Interviewer: What chemical problem does this site on the bacterial chemotaxis protein methyltransferase pose?

Designer: It mixes aromatic and aliphatic side chains with acidic and basic ones, many on loops. A binder has to cover the greasy patches while leaving polar groups either a partner or access to water.

Interviewer: The target sequence is: MSDEEFRAIRDYINNQCGLYFDLPSKYLLEKRLSRRVHEHRLSSFKEYHYYLRYDKNSVDELNKITDILTTNETYFYREAYQLLAFKDEILPEIHAIKKDKKLTIWSAGCSTGEEPYTLAMLIILSNLFSDWRVEVVGSDISQRVLHAARRGIYSDSSFRTMPEEYKNRFFTKGDDGKFHVIDEVKEMVTFGKVNLLDSKMLNLIPSIDIIFCRNVIIYFDLETKKKVVENFYEKLNDAGYLLLGHSESLMSISTSFKLKHLKNDMVYQKPLIEDSLKVLKGGD

Our starting point is an 88-residue helical minibinder: MSVLEEMLLHLDRFLFHLKHSDKEGESDNDFFVDRFLSDLVEEIIKNYPKKERKEVFEKLKKRLVEKYPNDDMLKKFKKIYEEIIKEE

The two are predicted to dock like this:
């Protein structure tokens, strides 16, 4: 892919879909779209750009590439240091603070469901919430991956980092030779289609204690990131947490969260409204 | 907090994550790293006049080397800076 071809495709995708790839990221756009060029029997990315703009199937193709460009492969127990902070530091804090005995967690951009199921398993392993109402909400824009997530059936490739003891506890091996999430975990997780760019869909999301949105917003342009993060702030309960991927930050996006230093992670937290009101009422 | 102090805070978080992240190499991790470093350079451009940008970049680069000594990462950061500055 030439730089000229890249800029043409980049600008069109950004205009149509709100996704943004900068020049250093040209290789990823080329990698993910190369199969599309081949499947349409096109000889170049210049021809593919023309197809995206002018072909009668361009709307369907734009929807397909939005799915391809925003969907990442995932696996159980991804980024163990963040999960350790979640289980051993964040969950105990929420348990100590909340009086209503409700825990609601949102896995935004959950793909095939490994993340929300992992979070449910960690809640069980914490032994803190057995007498609480617990709900883990998994959402994605892709019905295809949500269909797979609801089935809860996984091959060995999904377990590259999960401890064997957790795999043995939370899965059963079926006649198909695959691993089926046990009903105890599946009952904790609800899946729904949500486009994070559509604020009307967000009205269906309840108030949330913890949002995981890892390796999702990195694909959005700055204005889209600001809007999505503003919506996360509004959905979070006071003192609620936002966990982003390892290369994602709120730099230039939001000043409304504080960056909290935990033992195992540095995480974004929504401050208490009462603290803000104390500043306004005379700083006591 | 100054703009530079805020950028250093987010850089410190990013470098902490790199040290502790899963060690699976591949293109997706490269994209995520490239995107953060690009965003950091764009923040320099947004908040500093041309005369000050190199000095700010050198301060960020120094912090990167102190917290995450890695020749490939340093080369990547330098390359990204040069590419984005040329586009300006």

What kind of evidence do we have?

Designer: All structures, and every gain or loss in binding, are computed predictions that no measurement confirms.

Interviewer: The first variant carries the binder swaps R13→A and R35→A. How does it fare?

Designer: It ranks about level with the start, which remains the working design. In helix 1, position 13 gives up hydrogen bonds to the backbone of target E248 and M266. In helix 2, position 35 loses its own backbone bonds but no longer puts a positive charge near target K225. New hydrogen bonds elsewhere may compensate.

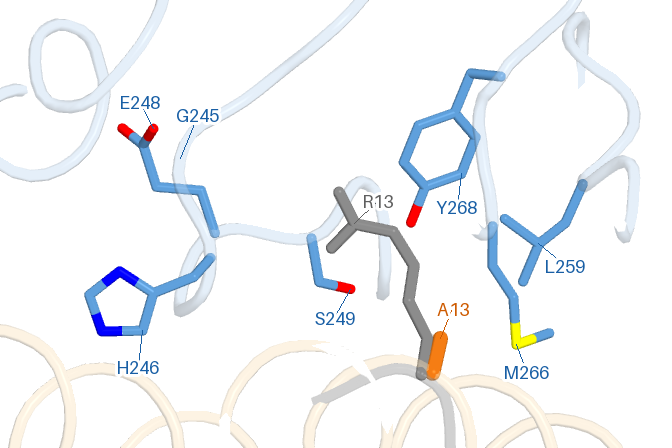
R13→A near target E248, L259, M266 and Y268, with the old side chain gray, the new one orange and target residues blue. Dashes in these pictures mark polar contacts in a single prediction; the description keeps to bonds found in a majority of the models.

Interviewer: What about F31→S with D34→F, both in helix 2?

Designer: Predicted binding is essentially unchanged, so neither is kept. F31 nestles among target F21, S25, L28, I218 and Y219, whereas serine only grazes target P24. Position 34 trades a hydrogen bond to target Y27 for packing against target P24, so one ring may offset the loss of the other.

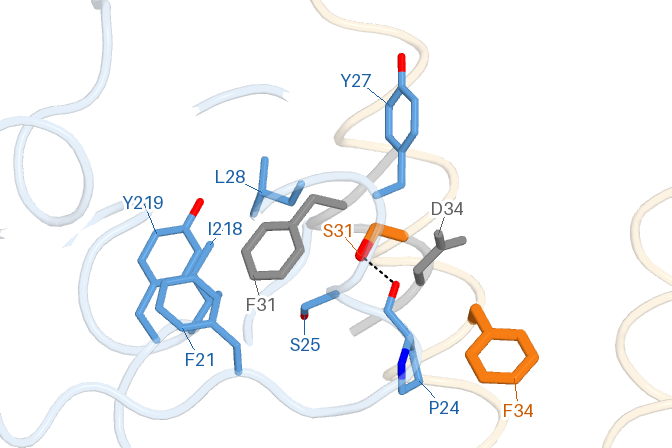
F31→S and D34→F with target F21, P24, Y27, L28 and Y219.

Interviewer: And F32→D, in the same helix?

Designer: That is predicted to bind worse. The phenyl ring rests on target N215 and I218, while aspartate merely brushes target S247, and the binder shifts. A charge is probably a poor substitute beside that isoleucine.

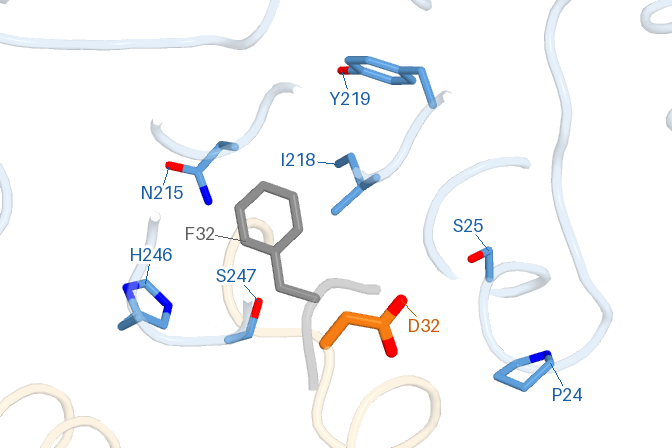
F32→D with target N215, I218, H246 and S247.

Interviewer: What do H17→K and K79→N do?

Designer: They rank higher, and both enter the working design. In helix 1, lysine keeps histidine's packing on target Y81 and H246 and replaces a hydrogen bond to target D265 with a salt bridge. Position 79, in helix 4, has no lasting target contact either way. The new charge pair is the likelier cause, though the swaps aren't separated.

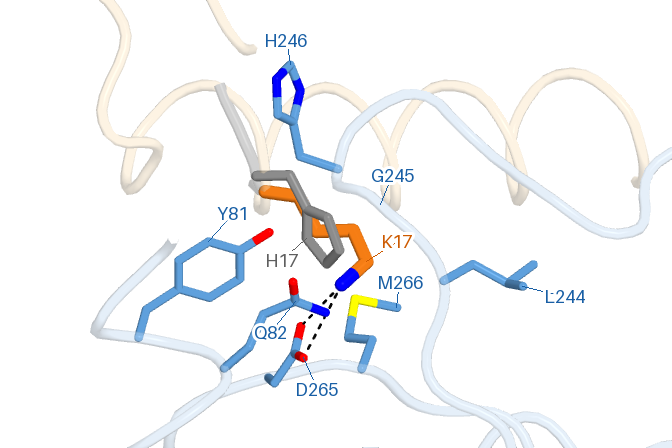
H17→K with target Y81, H246, D265 and M266.

Interviewer: Next comes S21→M with F32→A.

Designer: The predicted effect is negative. Loop position 21 touches target H246 as either residue. Alanine at 32 still reaches target I218, but the packing on target N215 and a backbone hydrogen bond to target S247 disappear. Losing those without a replacement may be the cost, although methionine could contribute.

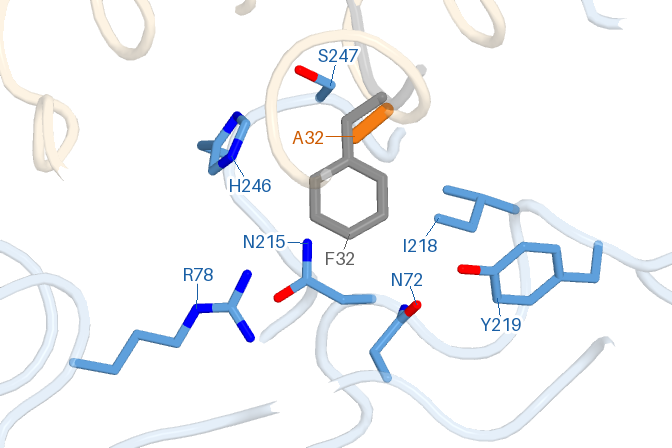
F32→A with target N215, I218 and S247.

Interviewer: How does F16→W, in helix 1, compare?

Designer: It is expected to enhance affinity, and it is carried forward. Tryptophan retains the contacts with target N264, D265 and M266 and also reaches target Y81. The larger ring system seems to span this patch better, and here the swap stands alone.

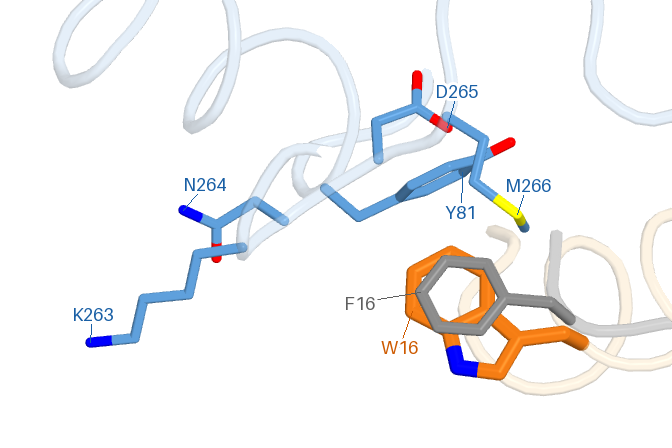
F16→W with target Y81, N264, D265 and M266.

Interviewer: Suppose we combine R13→F and F31→Y?

Designer: That variant is inferior by the score. F13 adds target H261 to its neighbours, but Y31 holds only target Y219 out of the cluster that surrounds phenylalanine. The added hydroxyl may fit badly there, though either swap could be responsible.

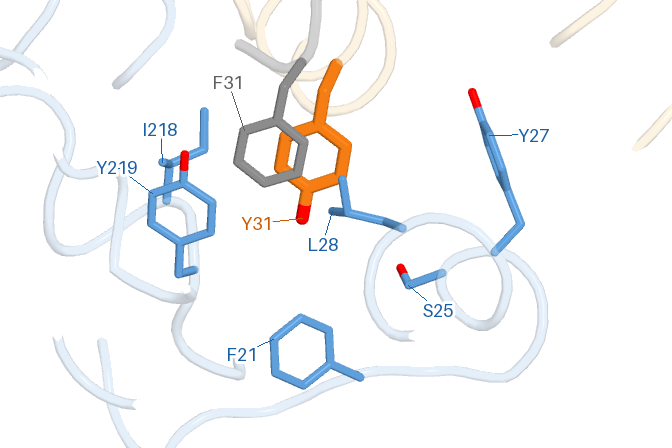
F31→Y with target F21, L28, I218 and Y219.

Interviewer: And R13→H with F31→L, at the same positions?

Designer: It ranks far lower. H13 hydrogen-bonds to target Y268 and the backbone of target M266, but L31 leaves the cluster for target P24. The binder moves, and its K17 loses the salt bridge to target D265. Since alanine and serine are tolerated at these positions in other pairs, the rearrangement may matter more than either lost side chain.

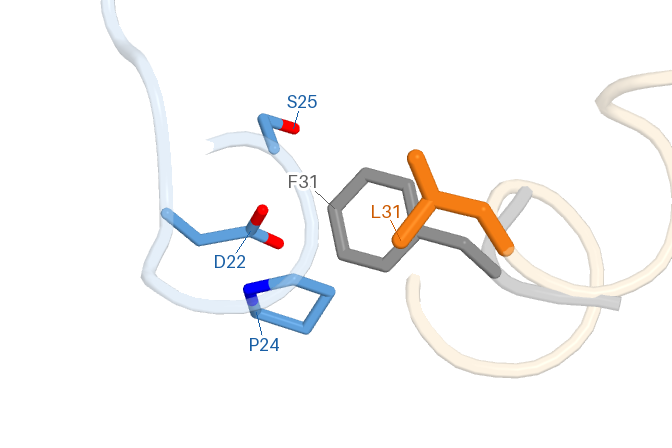
F31→L with target D22, P24 and S25, the old binder overlaid on the new pose.

Interviewer: What happens with E26→W and F36→N?

Designer: The pair is predicted to bind much worse. Loop residue E26 forms a salt bridge with target R78, which tryptophan exchanges for packing on target H246. In helix 2, N36 turns a glancing contact with target S247 into a hydrogen bond to its backbone. Binder G25 and N29 also lose hydrogen bonds, suggesting that the bulky ring disturbs a polar network.

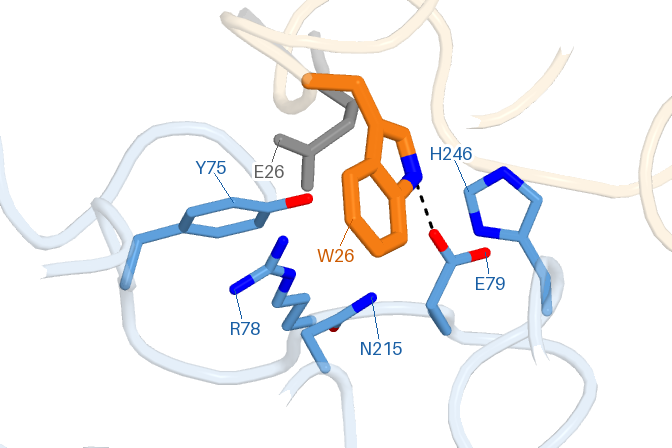
E26→W with target R78, E79 and H246.

Interviewer: Then W16→L together with D34→E?

Designer: They are expected to reduce affinity sharply. Leucine scarcely reaches target M266 and loses the rest of tryptophan's patch. E34 preserves the hydrogen bond to target Y27 and adds packing. The contacts point to the smaller side chain at 16, without clearing the glutamate.

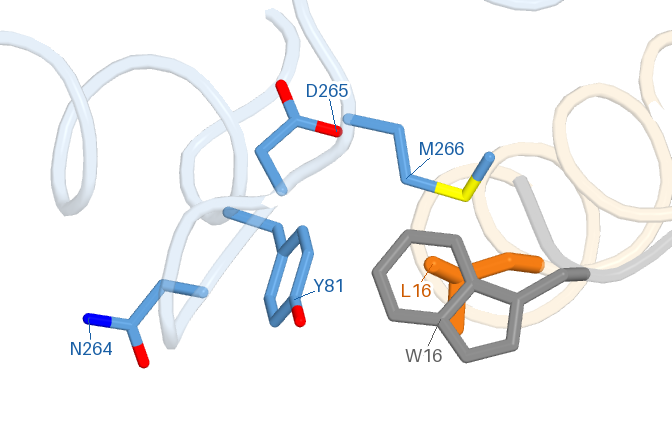
W16→L with target Y81, N264, D265 and M266.

Interviewer: What does F32→L do by itself?

Designer: It ranks lower. Leucine still lies against target N215 and I218, but loses contact with target H246 and the backbone hydrogen bond to target S247. Hydrophobic character alone apparently doesn't replace the ring.

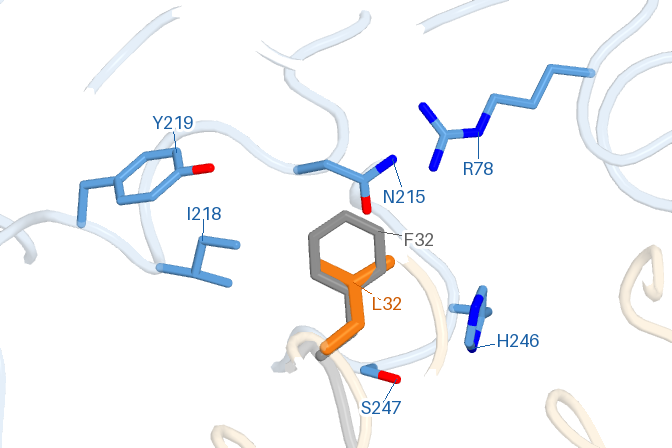
F32→L with target N215, I218, H246 and S247.

Interviewer: How about N29→D with F32→A, both in helix 2?

Designer: This variant is superior by the score and becomes the working design. Aspartate keeps asparagine's hydrogen bond to target H246, packs against that residue, and adds a salt bridge to target R78 and a hydrogen bond to target N215, despite lying near target E79. A32 touches only target I218. The same alanine appears in a lower-ranked pair with S21→M, so context seems to matter: D29 plausibly takes over partners that the ring leaves behind.

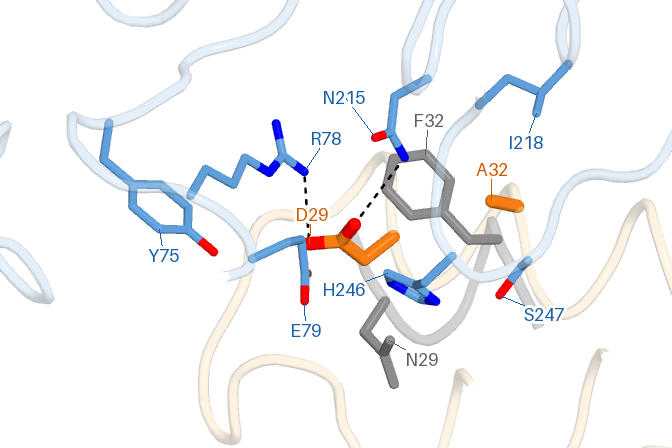
F32→A and N29→D with target R78, E79, N215, I218 and H246.

Interviewer: From there, what about A32→V and I84→L?

Designer: The predicted effect is strongly negative. Valine adds contact with target S247 while keeping target I218, and position 84 in helix 4 meets target P24 either way. Some packing by binder K17, S21 and D22 is lost. Valine suits helices less well than alanine, but the contacts don't really explain so large a drop.

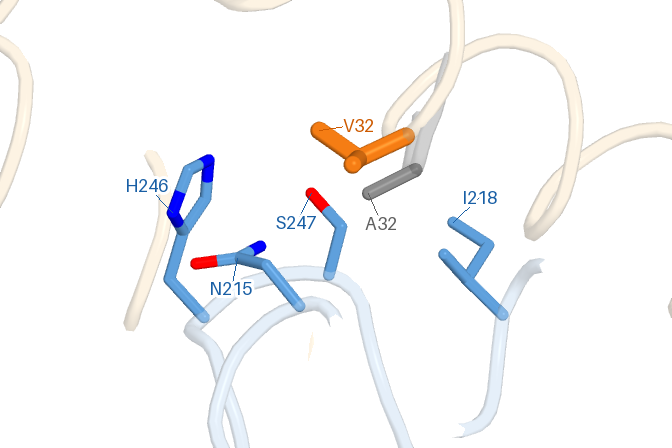
A32→V with target N215, I218 and S247.

Interviewer: And D22→G, in the binder's loop?

Designer: It is far inferior by the score. This aspartate packs against and hydrogen-bonds with target Y75 and E79, partly through backbone atoms, whereas glycine makes no stable contact. Those interactions appear to outweigh the repulsion between the neighbouring acids, and glycine may also loosen the loop.

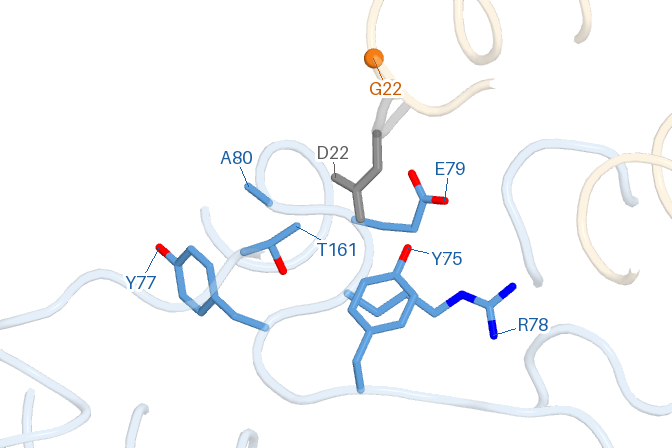
D22→G with target Y75, R78 and E79.

Interviewer: Where does K17→Q with D34→E land?

Designer: It ranks lower than the working design. Glutamine reduces the salt bridge with target D265 to a neutral hydrogen bond and lets go of target M266. E34 again bonds to and leans on target Y27. This fits a preference for positive charge at 17, but both variants containing E34 fall behind, so it may share the blame.

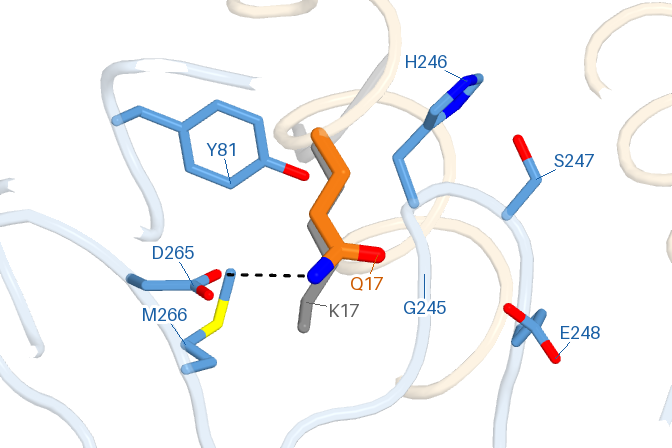
K17→Q with target Y81, H246, D265 and M266.

Interviewer: What of the loop swaps D22→S and E24→D?

Designer: Together they are predicted to bind worse. Serine, like glycine, fails to hold target Y75 and E79. Position 24 just moves its faint contact from target Y75 and R160 to target T161. A small polar side chain seems insufficient at 22.

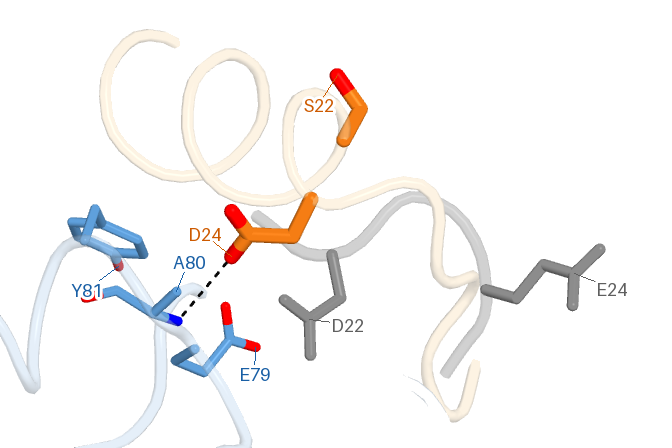
D22→S and E24→D with target E79, A80 and Y81, the old binder overlaid on the new pose.

Interviewer: And A32→Q with R35→F?

Designer: That combination is expected to reduce affinity greatly. Q32 gains a hydrogen bond to target N215. F35 sits against target S25 and I218 but cannot reproduce arginine's hydrogen bonds to the backbone of target Y20 and I218. The binder shifts, and its K17 and D22 lose contacts. Because alanine at 35 is tolerated in an earlier pair, poorly placed bulk may explain more than the missing arginine does.

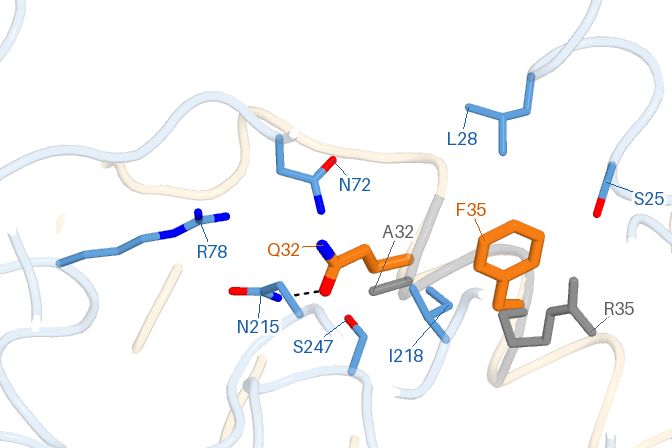
R35→F and A32→Q with target S25, N215 and I218.

Interviewer: Which design comes out best overall?

Designer: The one carrying F16→W, H17→K, N29→D, F32→A and K79→N. It is predicted to bind far better than the start, and its interface is modelled with confidence.

Its sequence is: MSVLEEMLLHLDRFLWKLKHSDKEGESDDDFAVDRFLSDLVEEIIKNYPKKERKEVFEKLKKRLVEKYPNDDMLKKFKNIYEEIIKEE

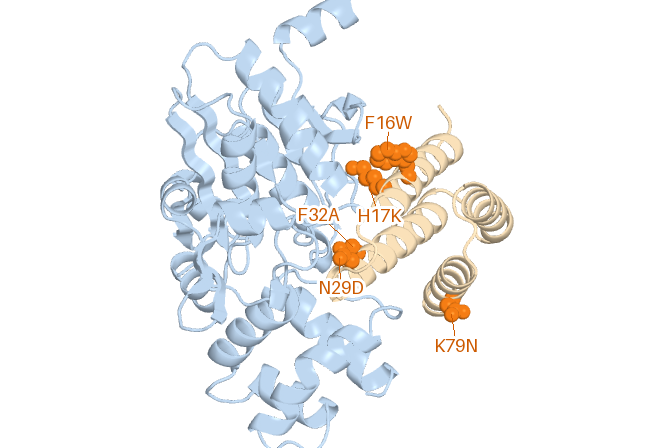
The whole final complex, with the target pale blue, the binder pale orange and side chains that differ from the start as orange spheres.

Interviewer: So what does this target want from a binder?

Designer: The predictions favor a large aromatic at binder position 16, with tryptophan spanning target Y81, D265 and M266, and an aspartate at 22 holding the loop against target Y75 and E79. Single swaps support both. Paired swaps suggest complementary charges too: lysine at 17 for target D265, and aspartate at 29 for target R78, with hydrogen bonds to target N215 and H246.

Position 32 appears to depend on its neighbour. With binder N29, phenylalanine ranks above leucine or aspartate; with D29, alanine ranks above the variants containing valine or glutamine. Binder F31 covers the hydrophobic cluster around target F21 and L28 and is reasonable to keep, though neither it, R13 nor R35 appears indispensable.

The predictions disfavor shrinking position 16 or stripping the contacts from 22 and, less certainly, putting a bulky ring at 26 or 35. A new local contact is no guarantee, since several variants gain one, lose interactions elsewhere and rank lower.